The target was a protein from Guyparkeria sp. SB14A that contains the N-terminal domain of the thiol:disulfide interchange protein DsbD. Its site consisted mostly of loops, where aromatic and aliphatic side chains lay among acidic ones near a pair of cysteines. The binder was a nanobody, numbered here sequentially along the chain rather than by an antibody convention. All structures, and the effects of all substitutions, were computed rather than measured.

Target sequence: MAEAAETTGGPGETRDHVAVEARAVEGGAAIIVRLAIDEGFHINANPASEDFLVPTRVTALDGEIGPIDYPEGRPFRAEFARSAIDVYEGVIELRVPVTGGMPTRLLLDLQACDDEVCLAPDEVEVAVDQGGE

Starting nanobody: EVQLVESGGGLVQPGGSLRLSCVGSGRTGVFLARGWYRQAPGQEPEFLARITVLGTTDYADSVKGRFTISRDLAKSTVYLQMDYLKPEDTAVYYCNAIPGPNLPEAWGQGTQVTVSS

A model of the two together, with the target as the first chain:
């Protein structure tokens, strides 16, 4: 029996459902990271609501960044939790302070889930667009 | 539907070792957490070990240092390496998993481990 078509027909990978951009702003004092999450999916807020959930997190691969004030998530009812878990949906932006050299690349830890299925956690590397300066 | 199948149980002498396996299936996404429990005759079920999707492990004090949970993500399998087994470890061993936001915890049917002096 041959495997189904080249595509699996499943929901794909986390990175397939979250578009990520990063741009230097404020004359290089910060980076705005924009996440556009596909309809029907969410990612976990930071901090995550349970220790087994993967929080959305940004780290620098080079340069030096300061603490990120992650936006407040929205409540999502999950079968495994007595109370709602905090998630991000739609479009969110994170402001990443630059405290040393400007990073050229950032790493995002993400895990996308729909109402029934969680996809594998993903580490998504993004280049920082510094524009024309 | 998620299904979990344990294997690797059996009879072992005191001081011996066993490795239990738990294969998950059902073509869902990833499991958020996988774990092992046991229940001896006349006892309440006992938590033993858990591994999260990030690979973080947690152990009950009663087995810390003797049992090791691990996993093979490609095979959707979790393992419980049990060393220095004692007669008190005799029980039916169950694996479990948290498969996703709107699915109940999944449980295997259990595998018997007997440590006989």
């Amino acid at each position: 029996m041959a495997e189904a078509a080249e595509t699996t027909g499943g929901p794909g990978e986390t990175r397939d459902h979250v578009a990520v951009e990063a741009r230097a702003v404020e004359g290089g004092a910060a980076i705005i990271v924009r996440l556009a999450i596909d309809e029907g999916f969410h990612i976990n807020a930071n901090p995550a609501s349970e220790d087994f959930l993967v929080p959305t997190r940004v780290t620098a691969l080079d340069g030096e960044i300061g603490p990120i004030d992650y936006p407040e998530g929205r409540p999502f009812r999950a079968e495994f939790a007595r109370s709602a878990i905090d998630v991000y949906e739609g479009v969110i932006e994170l402001r990443v302070p630059v405290t040393g050299g400007m990073p050229t690349r950032l790493l995002l830890d993400l895990q996308a889930c729909d109402d029934e299925v969680c996809l594998a956690p993903d580490e998504v590397e993004v280049a920082v667009d510094q524009g024309g300066e | 539907e998620v299904q979990l199948v344990e294997s690797g149980g059996g009879l072992v002498q005191p001081g011996g070792s066993l490795r239990l396996s738990c294969v998950g299936s059902g073509r869902t996404g990833v499991f958020l957490a996988r774990g092992w429990y046991r229940q001896a005759p006349g006892q309440e079920p006992e938590f033993l070990a858990r591994i999260t999707v990030l690979g973080t492990t947690d152990y009950a004090d009663s087995v810390k240092g003797r049992f090791t949970i691990s996993r093979d993500l490609a095979k959707s399998t979790v393992y419980l390496q049990m060393d220095y087994l004692k007669p008190e470890d005799t029980a039916v061993y169950y694996c479990n998993a948290i498969p996703g936001p709107n699915l109940p915890e999944a449980w295997g049917q259990g595998t018997q481990v007997t440590v006989s002096s």

In the starting model, the nanobody's CDR1 lay against target F52, L53, F80, C118 and A120. CDR2 met target F52, V54 and P121, and its R50 formed a salt bridge with target D51. CDR3 reached target F52, F76, E79, F80 and the D115–C118 loop. This design was the first running best. Substitutions always refer to the binder.

The first mutant, V30T, altered a CDR1 valine that rested against target A120 and shared a backbone hydrogen bond with target C118. Judged against the running best, V30T was predicted to diminish binding. The mutant could not be placed reliably on the target. Threonine has nearly the shape of valine, so its polar hydroxyl may have been unwelcome in a nonpolar contact.

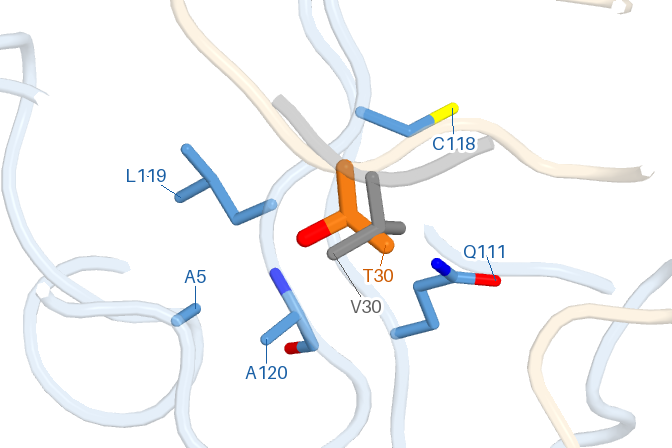
V30T near target C118, L119 and A120, with the old side chain gray, the new one orange and target residues blue. The close-ups each come from a single predicted structure, whose polar contacts are dashed; a bond that most other predictions lack is treated as absent in the text.

L54F changed a CDR2 leucine that lay against target V54. Once it was made, the modelled interaction was undermined, and no dependable complex emerged. A rigid aromatic ring perhaps fitted this small aliphatic contact less well than leucine.

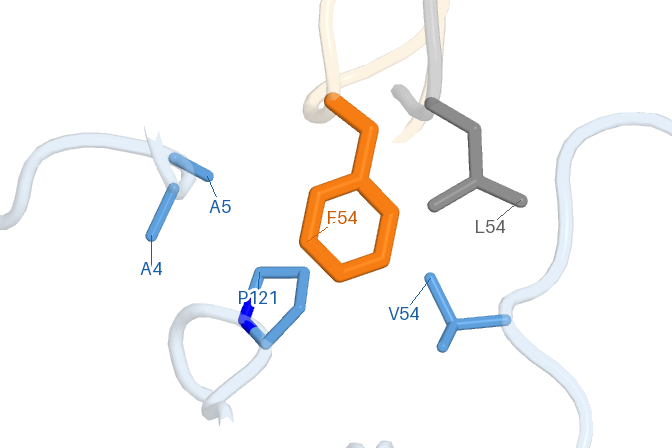
L54F near target V54 and P121.

V30I returned to the valine beside target C118 and A120. Versus the running best, this variant was predicted to be the weaker binder, and its position on the target was uncertain. Isoleucine is nonpolar but longer, so the two mutants at this position suggested that size mattered as well as polarity.

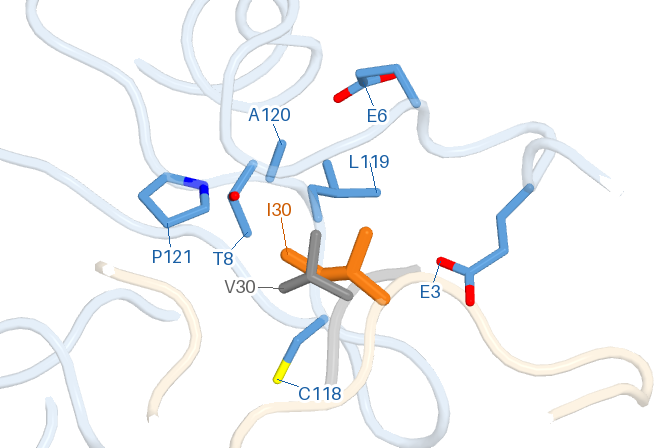
V30I near target C118, L119, A120 and P121.

V53L replaced the CDR2 valine that contacted target P121. It left the predicted hold on the target looser, with no trustworthy binding mode. Leucine's greater reach and different branching may have suited the proline ring poorly.

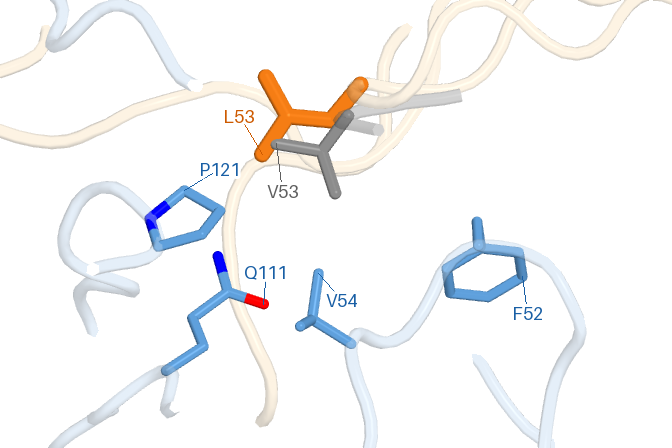
V53L near target F52, V54, Q111 and P121.

P101R altered a CDR3 proline that lay against target F76, D115, E116 and C118 and made a backbone hydrogen bond with target E79. Predicted affinity roughly held. Arginine kept that bond, added hydrogen bonds to target H42 and N44, and ran along target H42, F76, A78, F80, I85 and C113. However, it gave up the contacts with the D115–C118 loop, and binder D58 approached the like-charged target D51. Gains and losses may have cancelled, and the starting design remained the running best.

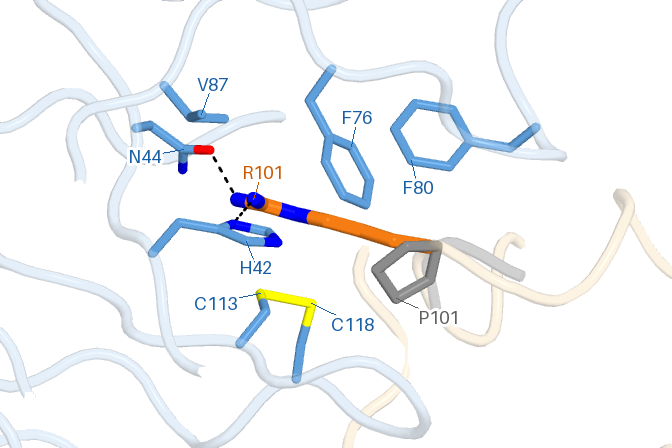
P101R among target H42, N44, F76, F80 and C113.

The next mutant was R27K+N102G+P104T. In CDR1, R27 had no steady contact. In CDR3, N102 lay against target D115 and hydrogen-bonded to its backbone through both main chain and side chain, while P104 only grazed target E79. Judged against the running best, the combination conferred greatly improved predicted binding and was carried forward. K27 brushed target E116 and V117, G102 kept just the backbone bond to target D115, and T104 still grazed target E79. Glycine may have let CDR3 settle more comfortably, but no substitution could be credited individually.

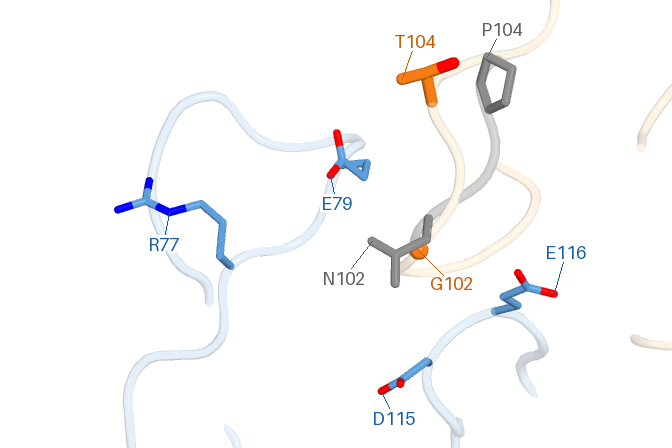
N102G and P104T near target R77, E79, D115 and E116.

K27R+L54T+T104P restored two original residues, at positions lightly touching target E116, V117 and E79, and changed the leucine that now met both target V54 and P121. Once these substitutions were made, the computed interaction was severely undermined, and the binder had no well-defined placement. Shortening a hydrophobic contact and making it polar was a plausible cause, although the reversions could also have contributed.

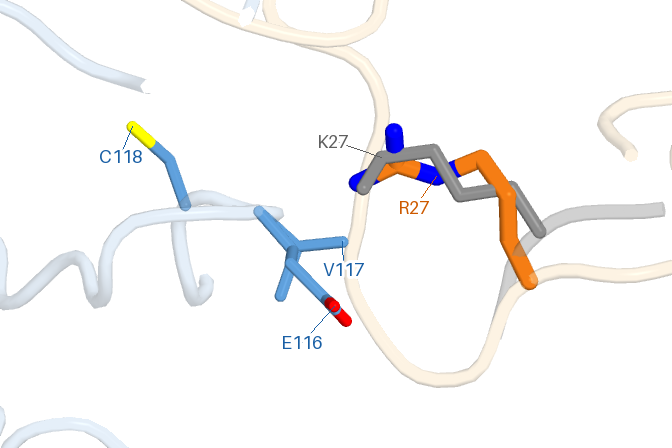
K27R near target E116, V117 and C118.

K27R+G29F+T56R changed the same lysine, a CDR1 glycine that skimmed target V117 and C118, and a CDR2 threonine with no steady contact. Versus the running best, this variant was predicted to be by far the weaker binder, and it yielded no credible complex. Phenylalanine might have crowded the target loop or restricted the CDR1 backbone, but its effect could not be separated from the others.

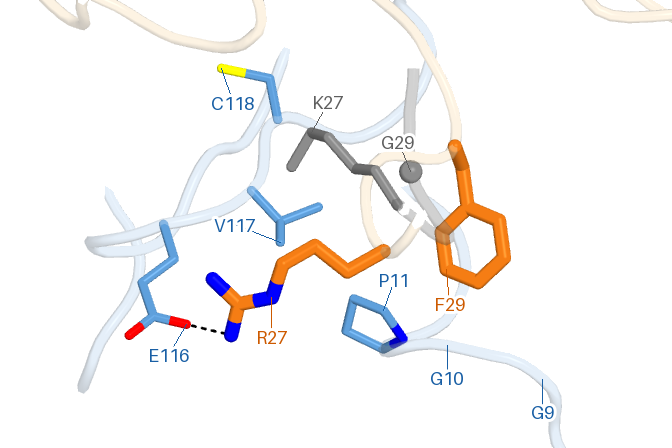
G29F and K27R near target P11, E116, V117 and C118.

L103Y replaced a CDR3 leucine in only glancing contact with target E79, F80 and E116. It left the modelled hold much looser, and the mutant was not positioned with confidence. The leucine's faint contacts offered little explanation, though the loop as then arranged may not have accommodated the ring.

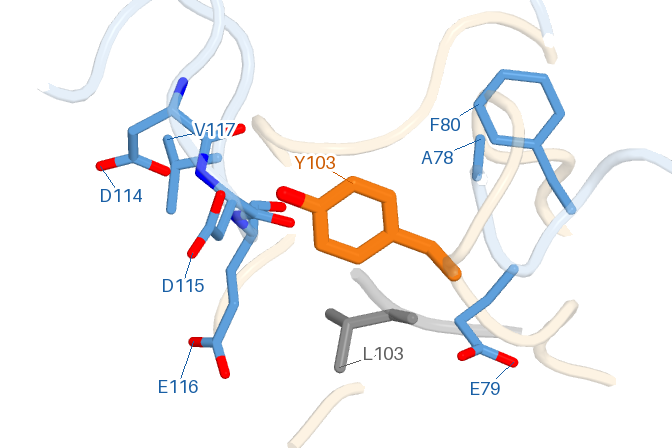
L103Y laid onto the earlier design's pose, near target E79, F80 and E116.

R34M changed a CDR1 arginine that had no steady contact with the target. As a result, predicted affinity increased sharply, and this mutant became the running best. Methionine made no steady contact either, but binder P101 gained contacts with target A78, F80 and V117. The effect was presumably indirect: exchanging a charged side chain for a nonpolar one may have helped seat CDR3.

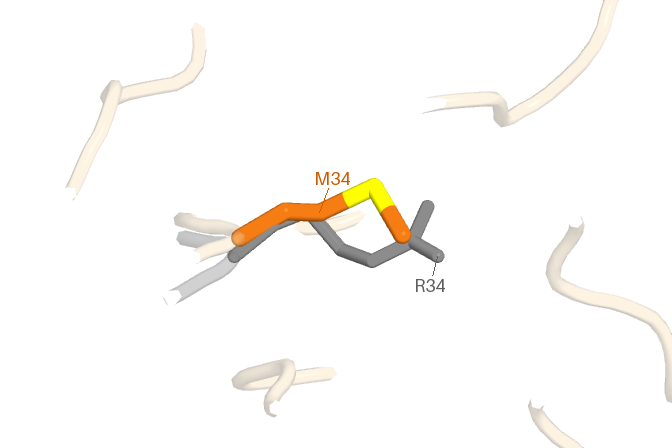
R34M, with no target residue close enough to be drawn.

L103Y was then made in the M34 background, where L103 shared a backbone hydrogen bond with target F80. Judged against the running best, it conferred improved predicted binding and was retained. Tyrosine kept that bond and lay against target E116, although binder P101 lost contact with target A78, C113 and D115. The two L103Y mutants differed only at position 34, so the tyrosine's value apparently depended on a loop arrangement supported by methionine.

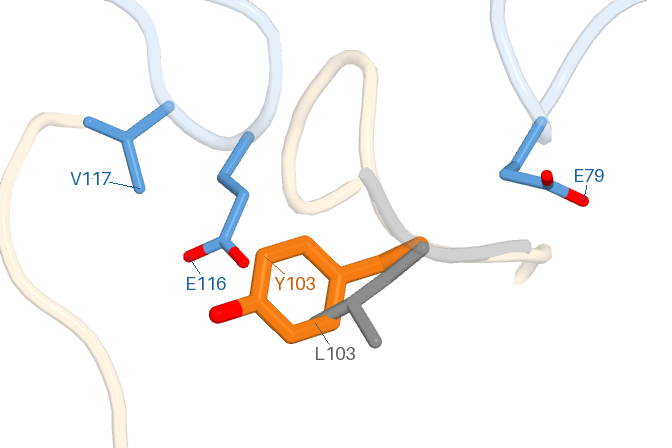
L103Y near target E79, E116 and V117.

L32M altered the CDR1 leucine nestled against target F52, F80 and C118. Once it was made, the predicted interaction was badly undermined. Methionine met target F52, L53 and C118 but no longer F80, and the binder shifted. Binder P101 traded target F76 for L53 and I85, and binder G102 gained a backbone bond with target R82. Binder V30 parted from target L119, and binder I98 from target F80. Leucine's branched shape probably held the interface in register better than a flexible, unbranched chain.

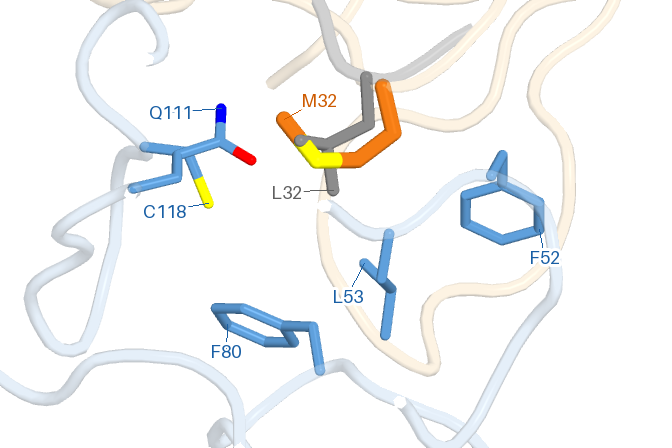
L32M among target F52, L53, F80 and C118.

L32Y+G102T+T104R changed that leucine, the glycine whose backbone now bonded to target D115 and E116, and the threonine resting on target E79. Versus the running best, the variant was expected to be much the weaker binder. Y32 kept the leucine's partners and added target L53 and C113. T102 contacted target D115 and hydrogen-bonded to its backbone, but the glycine's backbone pairing was gone, and R104 only grazed target E79. Binder V30 lost target L119, and binder P101 lost target E116 and V117. Added bulk may have loosened the fit along this target loop, though no single substitution could be blamed.

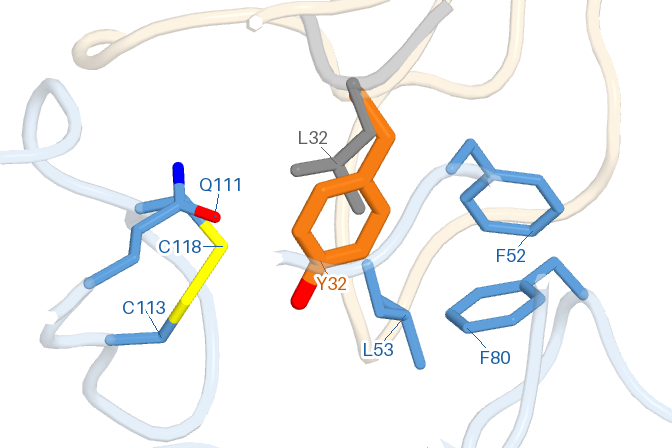
L32Y among target F52, L53, F80, C113 and C118.

L32Y+G100R+T104K combined the same tyrosine with changes to a CDR3 glycine that brushed target F80 and E116 and to the threonine on target E79. It left the computed hold far looser, with no reliable placement. Positive charges might seem suited to these glutamates, but any attraction was apparently insufficient, perhaps because of crowding at position 32 or 100.

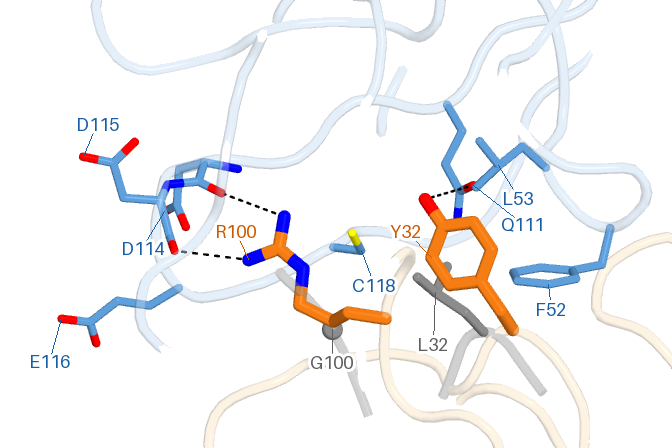
L32Y and G100R near target F52, L53, D114, E116 and C118.

L32F alone replaced the leucine between target F52, F80 and C118. Predicted affinity decreased steeply, and the binding mode was left unresolved. The hollow seemed poorly suited to an aromatic ring, consistent with both Y32 mutants.

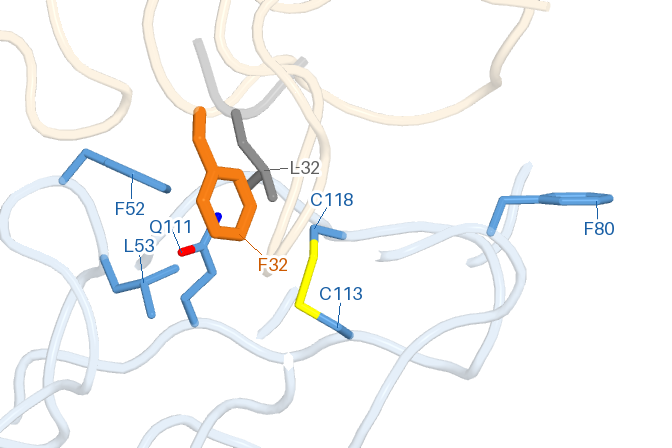
L32F among target F52, L53, F80 and C118.

T104P restored proline in place of the threonine against target E79. Judged against the running best, it conferred essentially no change in predicted binding, and threonine was kept. Proline only skimmed target E79 and F80, suggesting that the threonine's contact contributed little in this background.

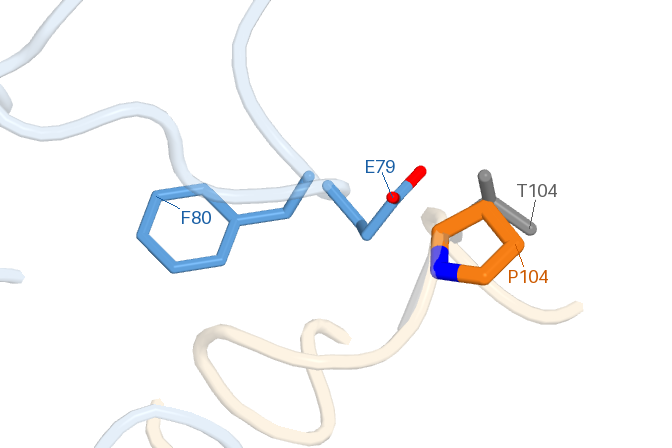
T104P near target E79 and F80.

The best design overall was R27K+R34M+N102G+L103Y+P104T. It had a confidently modelled interface and was predicted to bind far better than the starting nanobody.

Final nanobody: EVQLVESGGGLVQPGGSLRLSCVGSGKTGVFLAMGWYRQAPGQEPEFLARITVLGTTDYADSVKGRFTISRDLAKSTVYLQMDYLKPEDTAVYYCNAIPGPGYTEAWGQGTQVTVSS

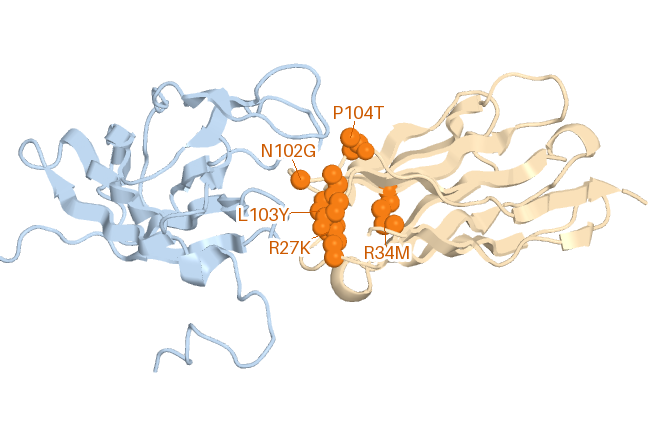
The final complex, with the target pale blue, the binder pale orange and side chains that differ from the start shown as orange spheres.

Overall, the predictions favored closely fitted aliphatic side chains on this target's hydrophobic surface: binder L32 between target F52, F80 and C118, binder V30 along target C118–A120, binder V53 on target P121 and binder L54 on target V54. Binder I98 and T52 against target F52, and the salt bridge from binder R50 to target D51, were present in both the first and final models but were never varied.

The acidic loops were held largely through backbone hydrogen bonds, from binder P101 to target E79, binder G102 to target D115 and E116, and binder Y103 to target F80. The predictions favored methionine over arginine at binder position 34, and tyrosine at 103 only alongside that methionine. Binder K27 and G102 were supported only as part of a combination. Position 101 tolerated proline or arginine, and position 104 threonine or proline. The changes to avoid were aromatic or unbranched replacements at 32, larger side chains at 30, 53 and 54, and a polar one at 30. No mutant that added positive charge improved predicted binding, despite the acidity of the site.